# Designing a minibinder for a halobacterial ABC transporter subunit

The target is the oligopeptide ABC transporter ATP-binding protein from Halobacteria.

Target sequence: MTDTEQETLVRVEGLEKEFPVGSGLVTDLLNSIRGEEGDAVHAIDGIDFDLREGETFGIAGESGCGKTTTGMCLTKLYEPTGGSIYYDGEDIADKSGSDLTNFRQNAQMIFQDPFESLNPRMTVYDTVVEPLRIHDIPNQRARVRRALEFAELEPAESFFDRYPHELSGGQRQRLAIARALVIDPEFIVADEPVSMLDVSLRAGVLSLLERMTDEFGLSVVYISHDLSLLRHMCDRLAIMYMGKIVEQGPTEEIITNPKHPYTRALIDAVPVPDPTAGRERVELQGEVGDAINVPSGCRFKNRCEKYIGGVCDAVQPPLERKSDVEDEREVACHLYESAEGFDPYAGIEDEREDAAEPVESSAD

Starting binder: GLEEVKKEALRRAAEKVKELPILDEYELFLVFFDIAKELYKEANEDDEDGEPFNEYIFIEVRMFFKANYEYLQAVQENR

Structure prediction before any mutation:
């Protein structure tokens, strides 16, 4: 029995994160001197989701959609510009000093490039023991050995004195996983954990990540562009586009029966070995839009083959349950009828009469 | 704070790389990182409740370097 009214471990409400355009020392200096506020990139522009205890949750989307930034906010590596993140019911925004240290003991991150977190001046032993030293955890050598052995860096002692550059890419990622696990966290964000690995090494690291969740009962957020990976690893899935979640819910339902036009196009772009399968390829129109010049209304409208007119231009579709969708997912799309009382046509009644009812895309 | 440490480390790294052979990105990072780590240590000598140099501080330092790598590269190539 895994489906539950289980306690929410992490709750994300209206999360926003902005970056100044052209961030860098020279650009920041010029803006400061001129007294100008430059344009901002809305990397995350109001997202909502939760992570339940023991749950695996996936975040997918094209490059630049905000998925990595979301992971950085969840672990407080970035400070949100707006909204709230609650961990065990407590807002993490105000955590500092010992409260922040305690949060970081329980919330760990695995990066796409392990050199993002692996200090080149530290040995393997120093890398894995550091969290234990910071938090005054006893039995340090034994814990380091167990973490390395779990990560299949064996015999553990043969690695102790090596530096990260003396390891293969797969071994560096296994080291990063061992470091994340050594402190017995409750929550992990894994950002593209296998994407930089040779294909032959990916299965081994994915198996390790599965054992991580199964053996320690961890709650995990997987960030990936690989929908096959997320289908395999995750209980629930969120699809991000231009800083927004456009669809979220049970992974299998979203993958096999996508509702948002972006989700459908993203899934249809994956190669299908059998051309007689019952689903045609959908070519994604255009490219991901610039997060600086965010369109009004639906952000996907300029690339959407199911565009239905003025409501898509005028009203940003909320992420919500739909009464004409059979499962518990939420969809940010005007094609479907709100189950929560939202009326996108309330201020544009004449256009509502001209708009077609939500057209179920032929599942042909 | 950490922002001041990162900016001062970049300034000192820019001066130091003028005297070195052309370095690749990893080598440039090591120059910058060693300076940043020492400055961080100095900035926190008097702060008993200060955060030790840990994974999260390393990540911020690494990210700052990546955002400013091209500046260091340009300084070295145009010296």
């Amino acid at each position: 029995m895994t489906d539950t009214e289980q306690e929410t471990l992490v709750r994300v409400e209206g999360l926003e994160k902005e970056f100044p355009v052209g961030s860098g020392l020279v650009t920041d200096l010029l803006n400061s001197i001129r007294g100008e506020e430059g344009d901002a990139v809305h990397a995350i522009d109001g997202i909502d989701f939760d992570l339940r205890e023991g749950e695996t949750f996936g975040i997918a989307g094209e490059s630049g959609c905000g998925k990595t930034t979301t992971g950085m906010c969840l672990t407080k590596l970035y400070e949100p510009t707006g909204g709230s993140i609650y961990y065990d019911g407590e807002d993490i925004a105000d955590k500092s000093g010992s409260d922040l240290t305690n949060f970081r003991q329980n919330a760990q991150m695995i990066f796409q490039d392990p050199f993002e977190s692996l200090n080149p001046r530290m040995t393997v032993y120093d890398t894995v023991v550091e969290p234990l030293r910071i938090h005054d955890i006893p039995n340090q050598r034994a814990r380091v050995r167990r973490a390395l052995e779990f990560a299949e860096l064996e015999p553990a002692e043969s690695f102790f004195d090596r530096y990260p550059h003396e390891l293969s890419g797969g071994q560096r990622q296994r080291l990063a996983i061992a470091r994340a696990l050594v402190i017995d966290p409750e929550f992990i964000v894994a950002d593209e954990p296998v994407s930089m690995l040779d294909v032959s090494l990916r299965a081994g690291v994915l198996s390790l990540l599965e054992r991580m969740t199964d053996e320690f009962g961890l709650s995990v957020v997987y960030i990936s562009h690989d929908l096959s990976l997320l289908r395999h690893m995750c209980d629930r899935l969120a699809i991000m586009y231009m800083g927004k979640i456009v669809e979220q819910g049970p992974t299998e339902e979203i993958i096999t029966n996508p509702k948002h036009p972006y989700t459908r196009a993203l899934i249809d772009a994956v190669p299908v070995p059998d051309p007689t399968a019952g689903r045609e390829r959908v070519e994604l129109q255009g490219e991901v839009g610039d997060a600086i010049n965010v369109p009004s209304g639906c952000r996907f409208k300029n690339r959407c083959e199911k565009y239905i007119g003025g409501v898509c231009d005028a009203v940003q579709p909320p992420l919500e349950r739909k009464s004409d969708v059979e499962d518990e997912r939420e969809v940010a799309c005007h094609l479907y009828e709100s189950a929560e009382g939202f009326d996108p046509y309330a201020g544009i009644e004449d256009e509502r009469e001209d708009a077609a009812e939500p057209v179920e895309s032929s599942a042909d | 704070g950490l922002e001041e440490v990162k900016k001062e480390a970049l300034r000192r790294a820019a001066e130091k790389v003028k005297e070195l052979p052309i370095l690749d990105e990893y080598e440039l990072f090591l120059v910058f990182f060693d300076i940043a780590k020492e400055l961080y240590k100095e900035a926190n000598e008097d702060d008993e409740d200060g955060e030790p140099f840990n994974e999260y501080i390393f990540i911020e330092v690494r990210m700052f370097f990546k955002a400013n790598y091209e500046y260091l590269q340009a300084v070295q190539e145009n010296r």

All structures and binding effects here are computed and would need confirming by experiment.

## Trial 1

Problem: How does the starting binder respond to F33→D + E60→K, in helices 2 and 3?

Solution: It ranks worse. F33 rests against target N119 and R121, whereas aspartate offers only a salt bridge to R121. E60 grazes target L77, and lysine there brings a positive charge near target R104. Lost packing or charge repulsion could be responsible.

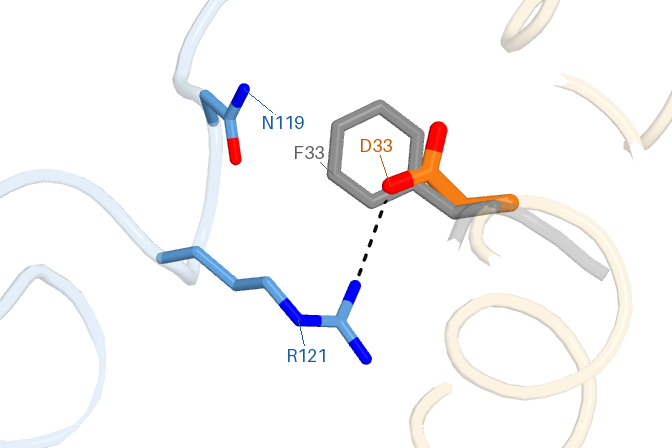
F33→D beside target N119 and R121, with the old side chain gray, the new one orange and target residues blue. In every panel, a dashed line is a polar contact in that particular model; the text follows the consensus of the predictions, so the two can differ.

## Trial 2

Problem: What follows from Y26→I in helix 2, with I59→R + M63→S in helix 3?

Solution: The design ranks far worse, with no reliable bound structure. In the current lead, Y26 touches target P120, I59 meets L77, F111 and S117, and M63 meets M72 and Y78. Arginine and serine probably suit this largely hydrophobic surface poorly.

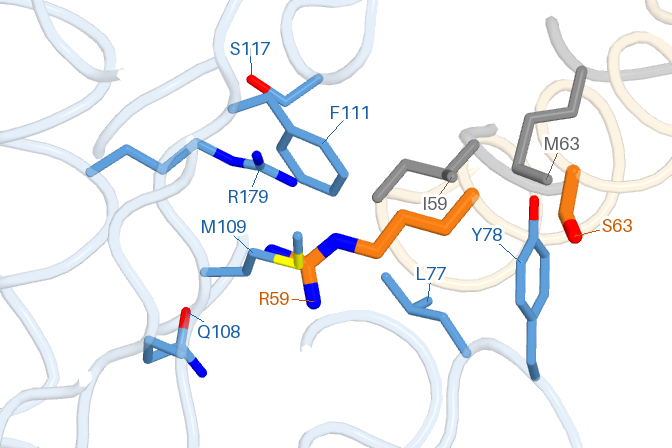
I59→R and M63→S near target L77, Y78, F111 and S117.

## Trial 3

Problem: What is the effect of E51→L + Y56→Q, in the loop before helix 3 and the helix itself?

Solution: Predicted affinity falls sharply, and the binder cannot be placed with confidence. Leucine cannot keep E51's salt bridge to target R104. Y56 lies against target L77 and R104 and hydrogen-bonds to the A107 backbone; glutamine may be unable to replace its broad ring.

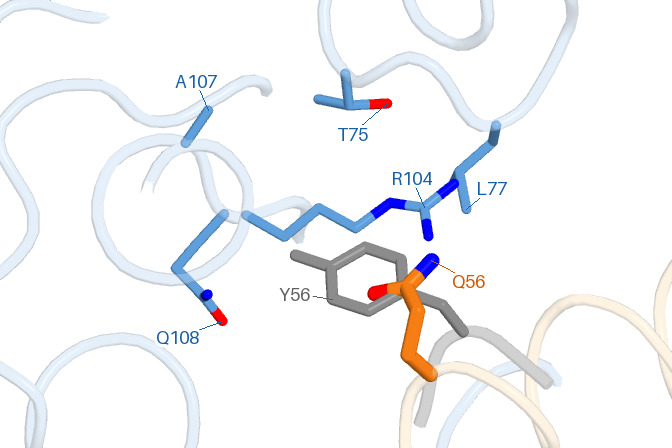
Y56→Q near target L77, R104 and A107.

## Trial 4

Problem: How does E51→Q + M63→H compare with the current lead?

Solution: The pair is predicted to be tolerated, ranking about level, and the current lead stays. Q51 gives up the salt bridge to target R104, while H63 keeps contact with target Y78 but not M72. Binder F33 also picks up target P120. The salt bridge therefore looks dispensable.

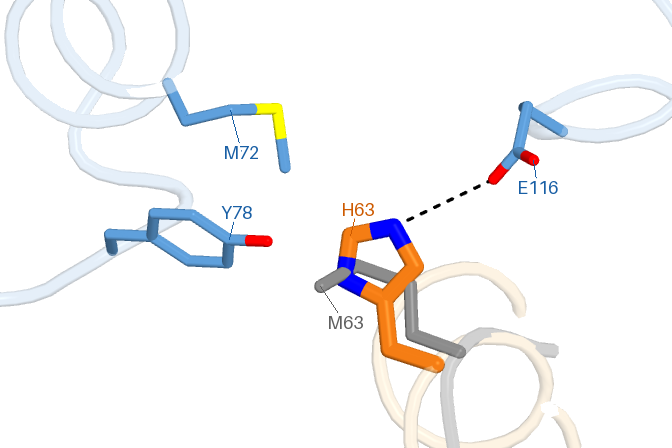
M63→H beside target M72 and Y78.

## Trial 5

Problem: What happens with E51→W + Y56→L?

Solution: This is expected to be a much weaker binder, and no dependable complex emerges. Leucine is hydrophobic but lacks the ring and hydroxyl that Y56 presents around target L77, R104 and A107. Since E51's charge appears expendable, losing the tyrosine is a plausible cause, though bulky W51 may contribute.

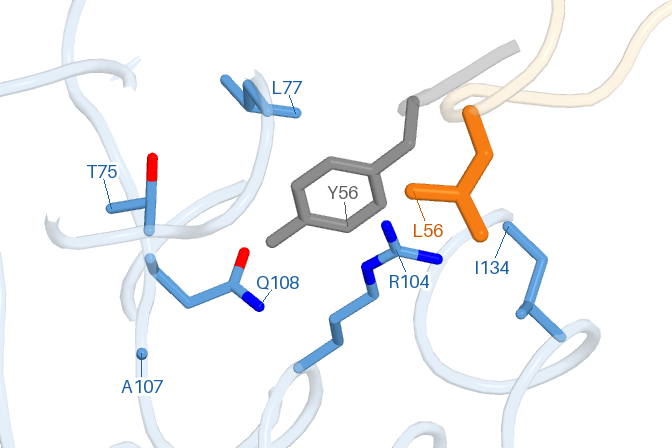
Y56→L near target L77, R104 and A107.

## Trial 6

Problem: How does the binder fare with E51→L + F53→G in the loop, plus E60→A?

Solution: It ranks far worse, and its placement is uncertain. Besides E51's link to target R104, only marginal contacts are at stake: F53 with target N119 and E130, and E60 with L77. These explain little, but glycine might loosen the loop leading into helix 3.

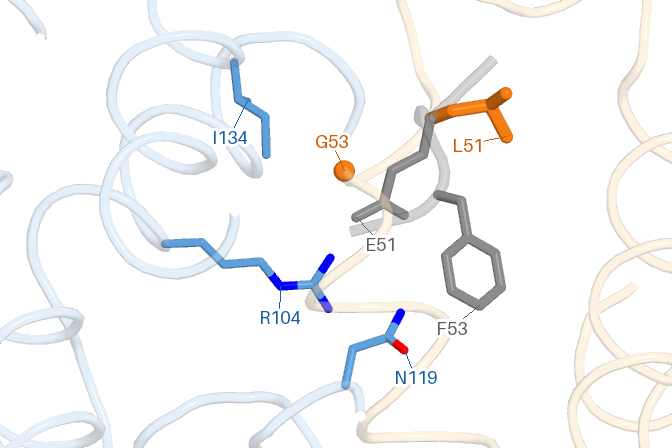
E51→L and F53→G near target R104, N119 and I134.

## Trial 7

Problem: What does E51→R + M63→P do?

Solution: The combination is predicted to be severely damaging, leaving no credible binding arrangement. Arginine puts a positive charge where E51 pairs with target R104. Proline lacks a backbone amide hydrogen and may distort helix 3 where M63 meets target M72 and Y78.

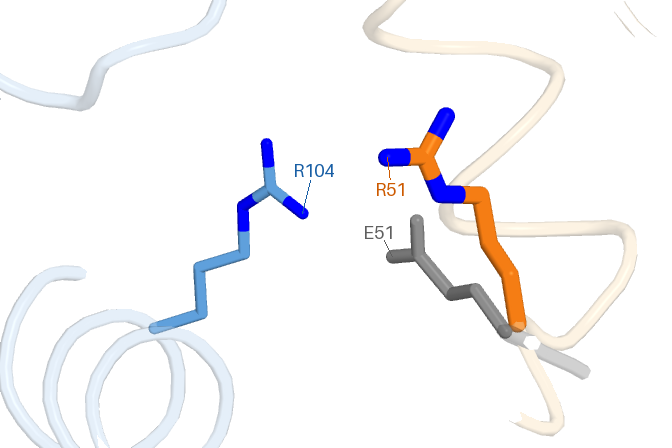
E51→R beside target R104.

## Trial 8

Problem: What comes of F29→Y + F33→P in helix 2, with K66→R in helix 3?

Solution: Predicted affinity drops steeply, with no trustworthy model of the complex. F29 touches target P120, F33 touches N119 and R121, and K66 forms a salt bridge with E116. Arginine conserves that charge, so suspicion falls more on a helix-breaking proline or the added hydroxyl at 29.

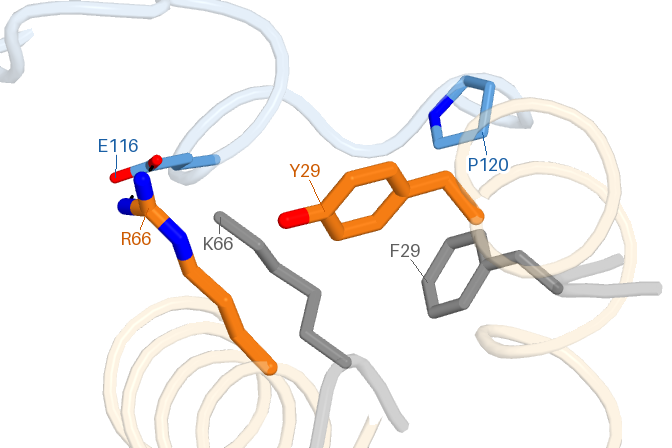
K66→R and F29→Y beside target E116 and P120.

## Trial 9

Problem: How does E51→T + F58→I + E60→R, in and just before helix 3, rank?

Solution: Far worse, and the bound position is unresolved. F58 spreads across target E116 through P120, a stretch the smaller, branched isoleucine may fail to cover. R60 could also repel target R104, as K60 may in trial 1, while T51 removes the charge that pairs with it.

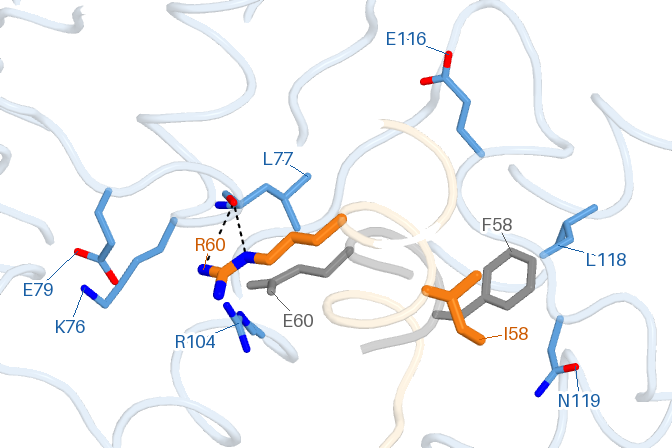
F58→I and E60→R near target L77, R104, E116, L118 and N119.

## Trial 10

Problem: What is the result of I22→E, in the loop before helix 2, with E55→M in helix 3?

Solution: The design ranks better and becomes the current lead. E55 touches target S117 and forms a salt bridge with R179. M55 instead lies against F111 and R179, with a backbone hydrogen bond to target E130. Binder Y26 also gains target F115. Position 22 has no lasting target contact either way, so methionine's nonpolar packing is the likelier, though unisolated, explanation.

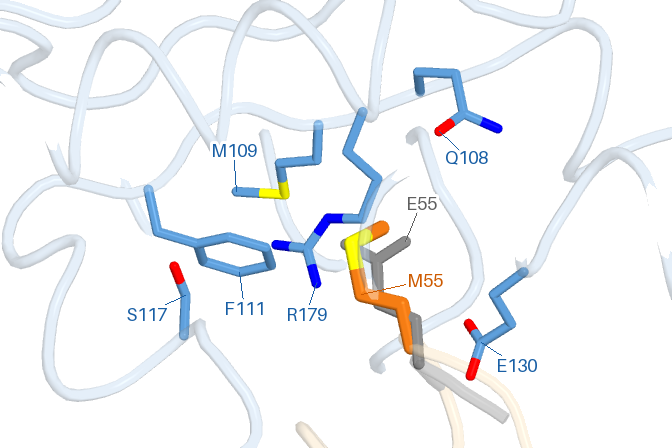
E55→M among target F111, S117, E130 and R179.

## Trial 11

Problem: What happens when helix 3 takes F58→Y + R62→Q + K66→E?

Solution: A much weaker binder is expected. Y58 keeps F58's contacts and adds hydrogen bonds to the target backbone at F115 and L118, and Q62, like R62, touches target E116. However, E66 loses the salt bridge to E116, and binder Y26 and F29 leave target P120. Removing positive charge beside E116 may outweigh the new bonds, or the hydroxyl may displace helix 2.

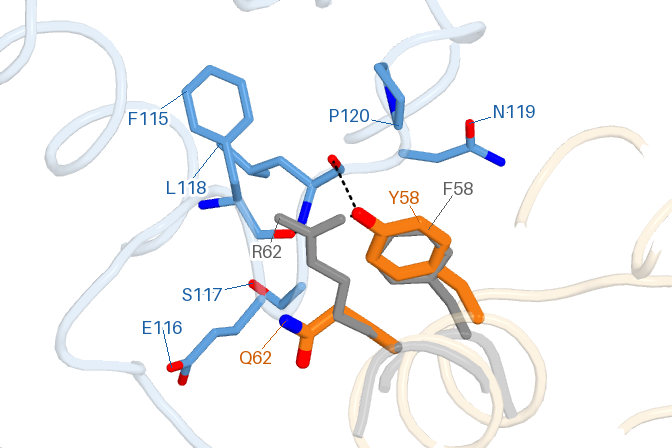
F58→Y and R62→Q along target F115 through P120.

## Trial 12

Problem: What is the effect of F29→Y + P52→Y + A67→S, spread over helix 2, the following loop and helix 3?

Solution: These mutations are predicted to be highly damaging. Y29 only skims target P120, Y52 loses P52's contact with target I134, and position 67 stays off the interface. Binder Y26 and Y56 also lose target P120 and L77, respectively. Both designs carrying Y29 fare badly, hinting that phenylalanine fits better, though neither tests it alone.

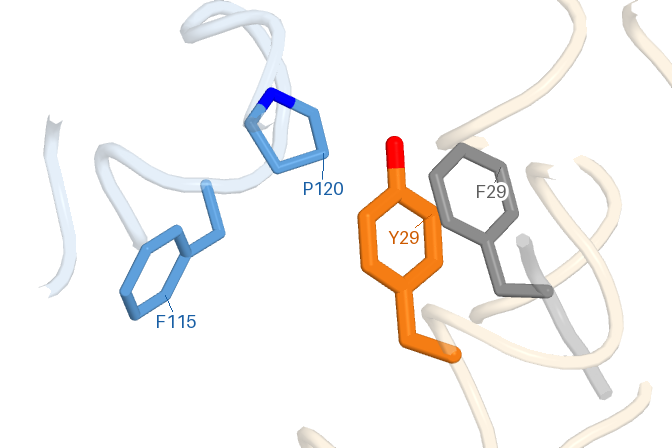
F29→Y beside target F115 and P120.

## Trial 13

Problem: How does the current lead respond to K7→E in helix 1, with F33→L + K41→D in helix 2?

Solution: Predicted affinity rises, making this the current lead. L33 settles against target P120, whereas F33 touches N119 and R121. Unlike aspartate or proline, leucine is both hydrophobic and helix-friendly, which may explain the gain. Positions 7 and 41 make no persistent target contact before or after, but their charge reversals could matter. The gain comes despite losing E51's salt bridge and Y56's hydrogen bond to target A107.

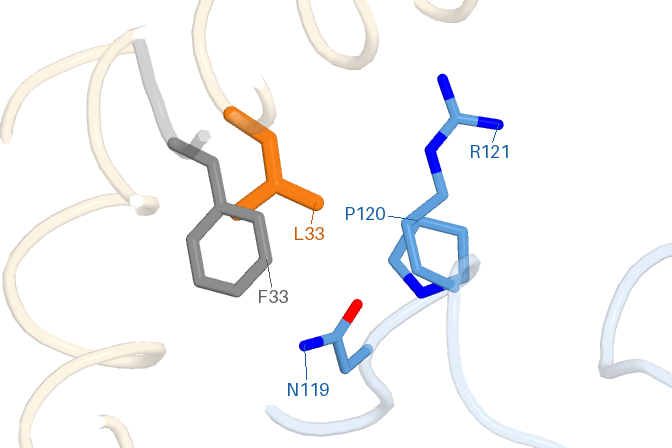
F33→L beside target N119, P120 and R121.

## Trial 14

Problem: What does M55→L + Y56→R do at the start of helix 3?

Solution: It ranks worse, so the current lead stands. L55 keeps the backbone hydrogen bond to target E130 and the contact with R179, but loses the packing on E130 and I134 that M55 makes in the current lead. R56 still touches target L77 and R104, but sets like charges together. Shorter reach and repulsion may both contribute.

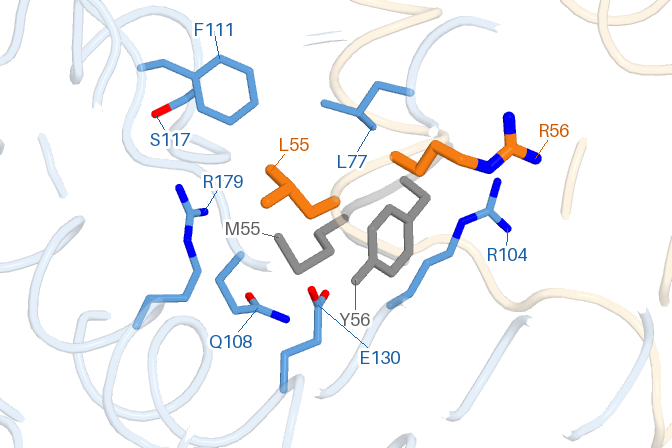
M55→L and Y56→R near target L77, R104, E130 and R179.

## The final design

The best design comes from trial 13 and carries K7→E + I22→E + F33→L + K41→D + E55→M. It ranks far better than the start, with a confidently predicted interface.

Final binder: GLEEVKEEALRRAAEKVKELPELDEYELFLVFLDIAKELYDEANEDDEDGEPFNMYIFIEVRMFFKANYEYLQAVQENR

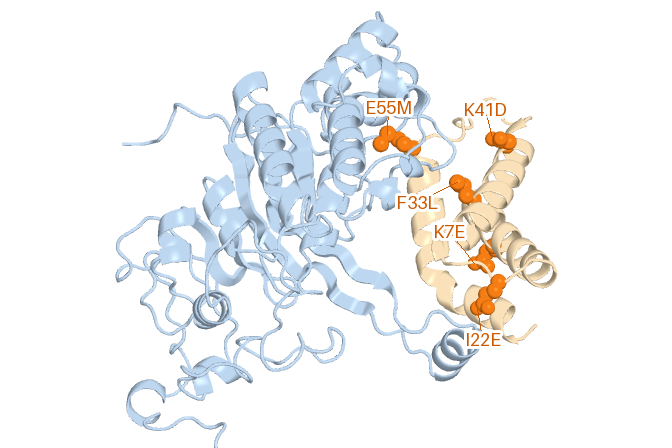
The final complex, with the target pale blue, the binder pale orange and side chains that differ from the start as orange spheres.

## What this target wants

The predictions favor broad hydrophobic contact from helices 2 and 3, although mutations tested in groups leave individual contributions uncertain. On helix 2, binder Y26, F29, L30 and L33 gather around target P120, while D34 pairs with R121. On helix 3, they favor flexible, nonpolar M55 against target E130, I134 and R179, and aromatic Y56 against L77 and R104. Binder F58 covers target S117 through P120, I59 meets F111 and S117, and M63 meets M72 and Y78, with histidine apparently tolerated at 63. Positive R62 and K66 suit target E116, whereas E51's salt bridge seems optional.

The predictions disfavor designs with positive charge near target R104, negative charge at binder position 66, proline within the contacting helices, tyrosine at 29, or replacements for Y56 and F58.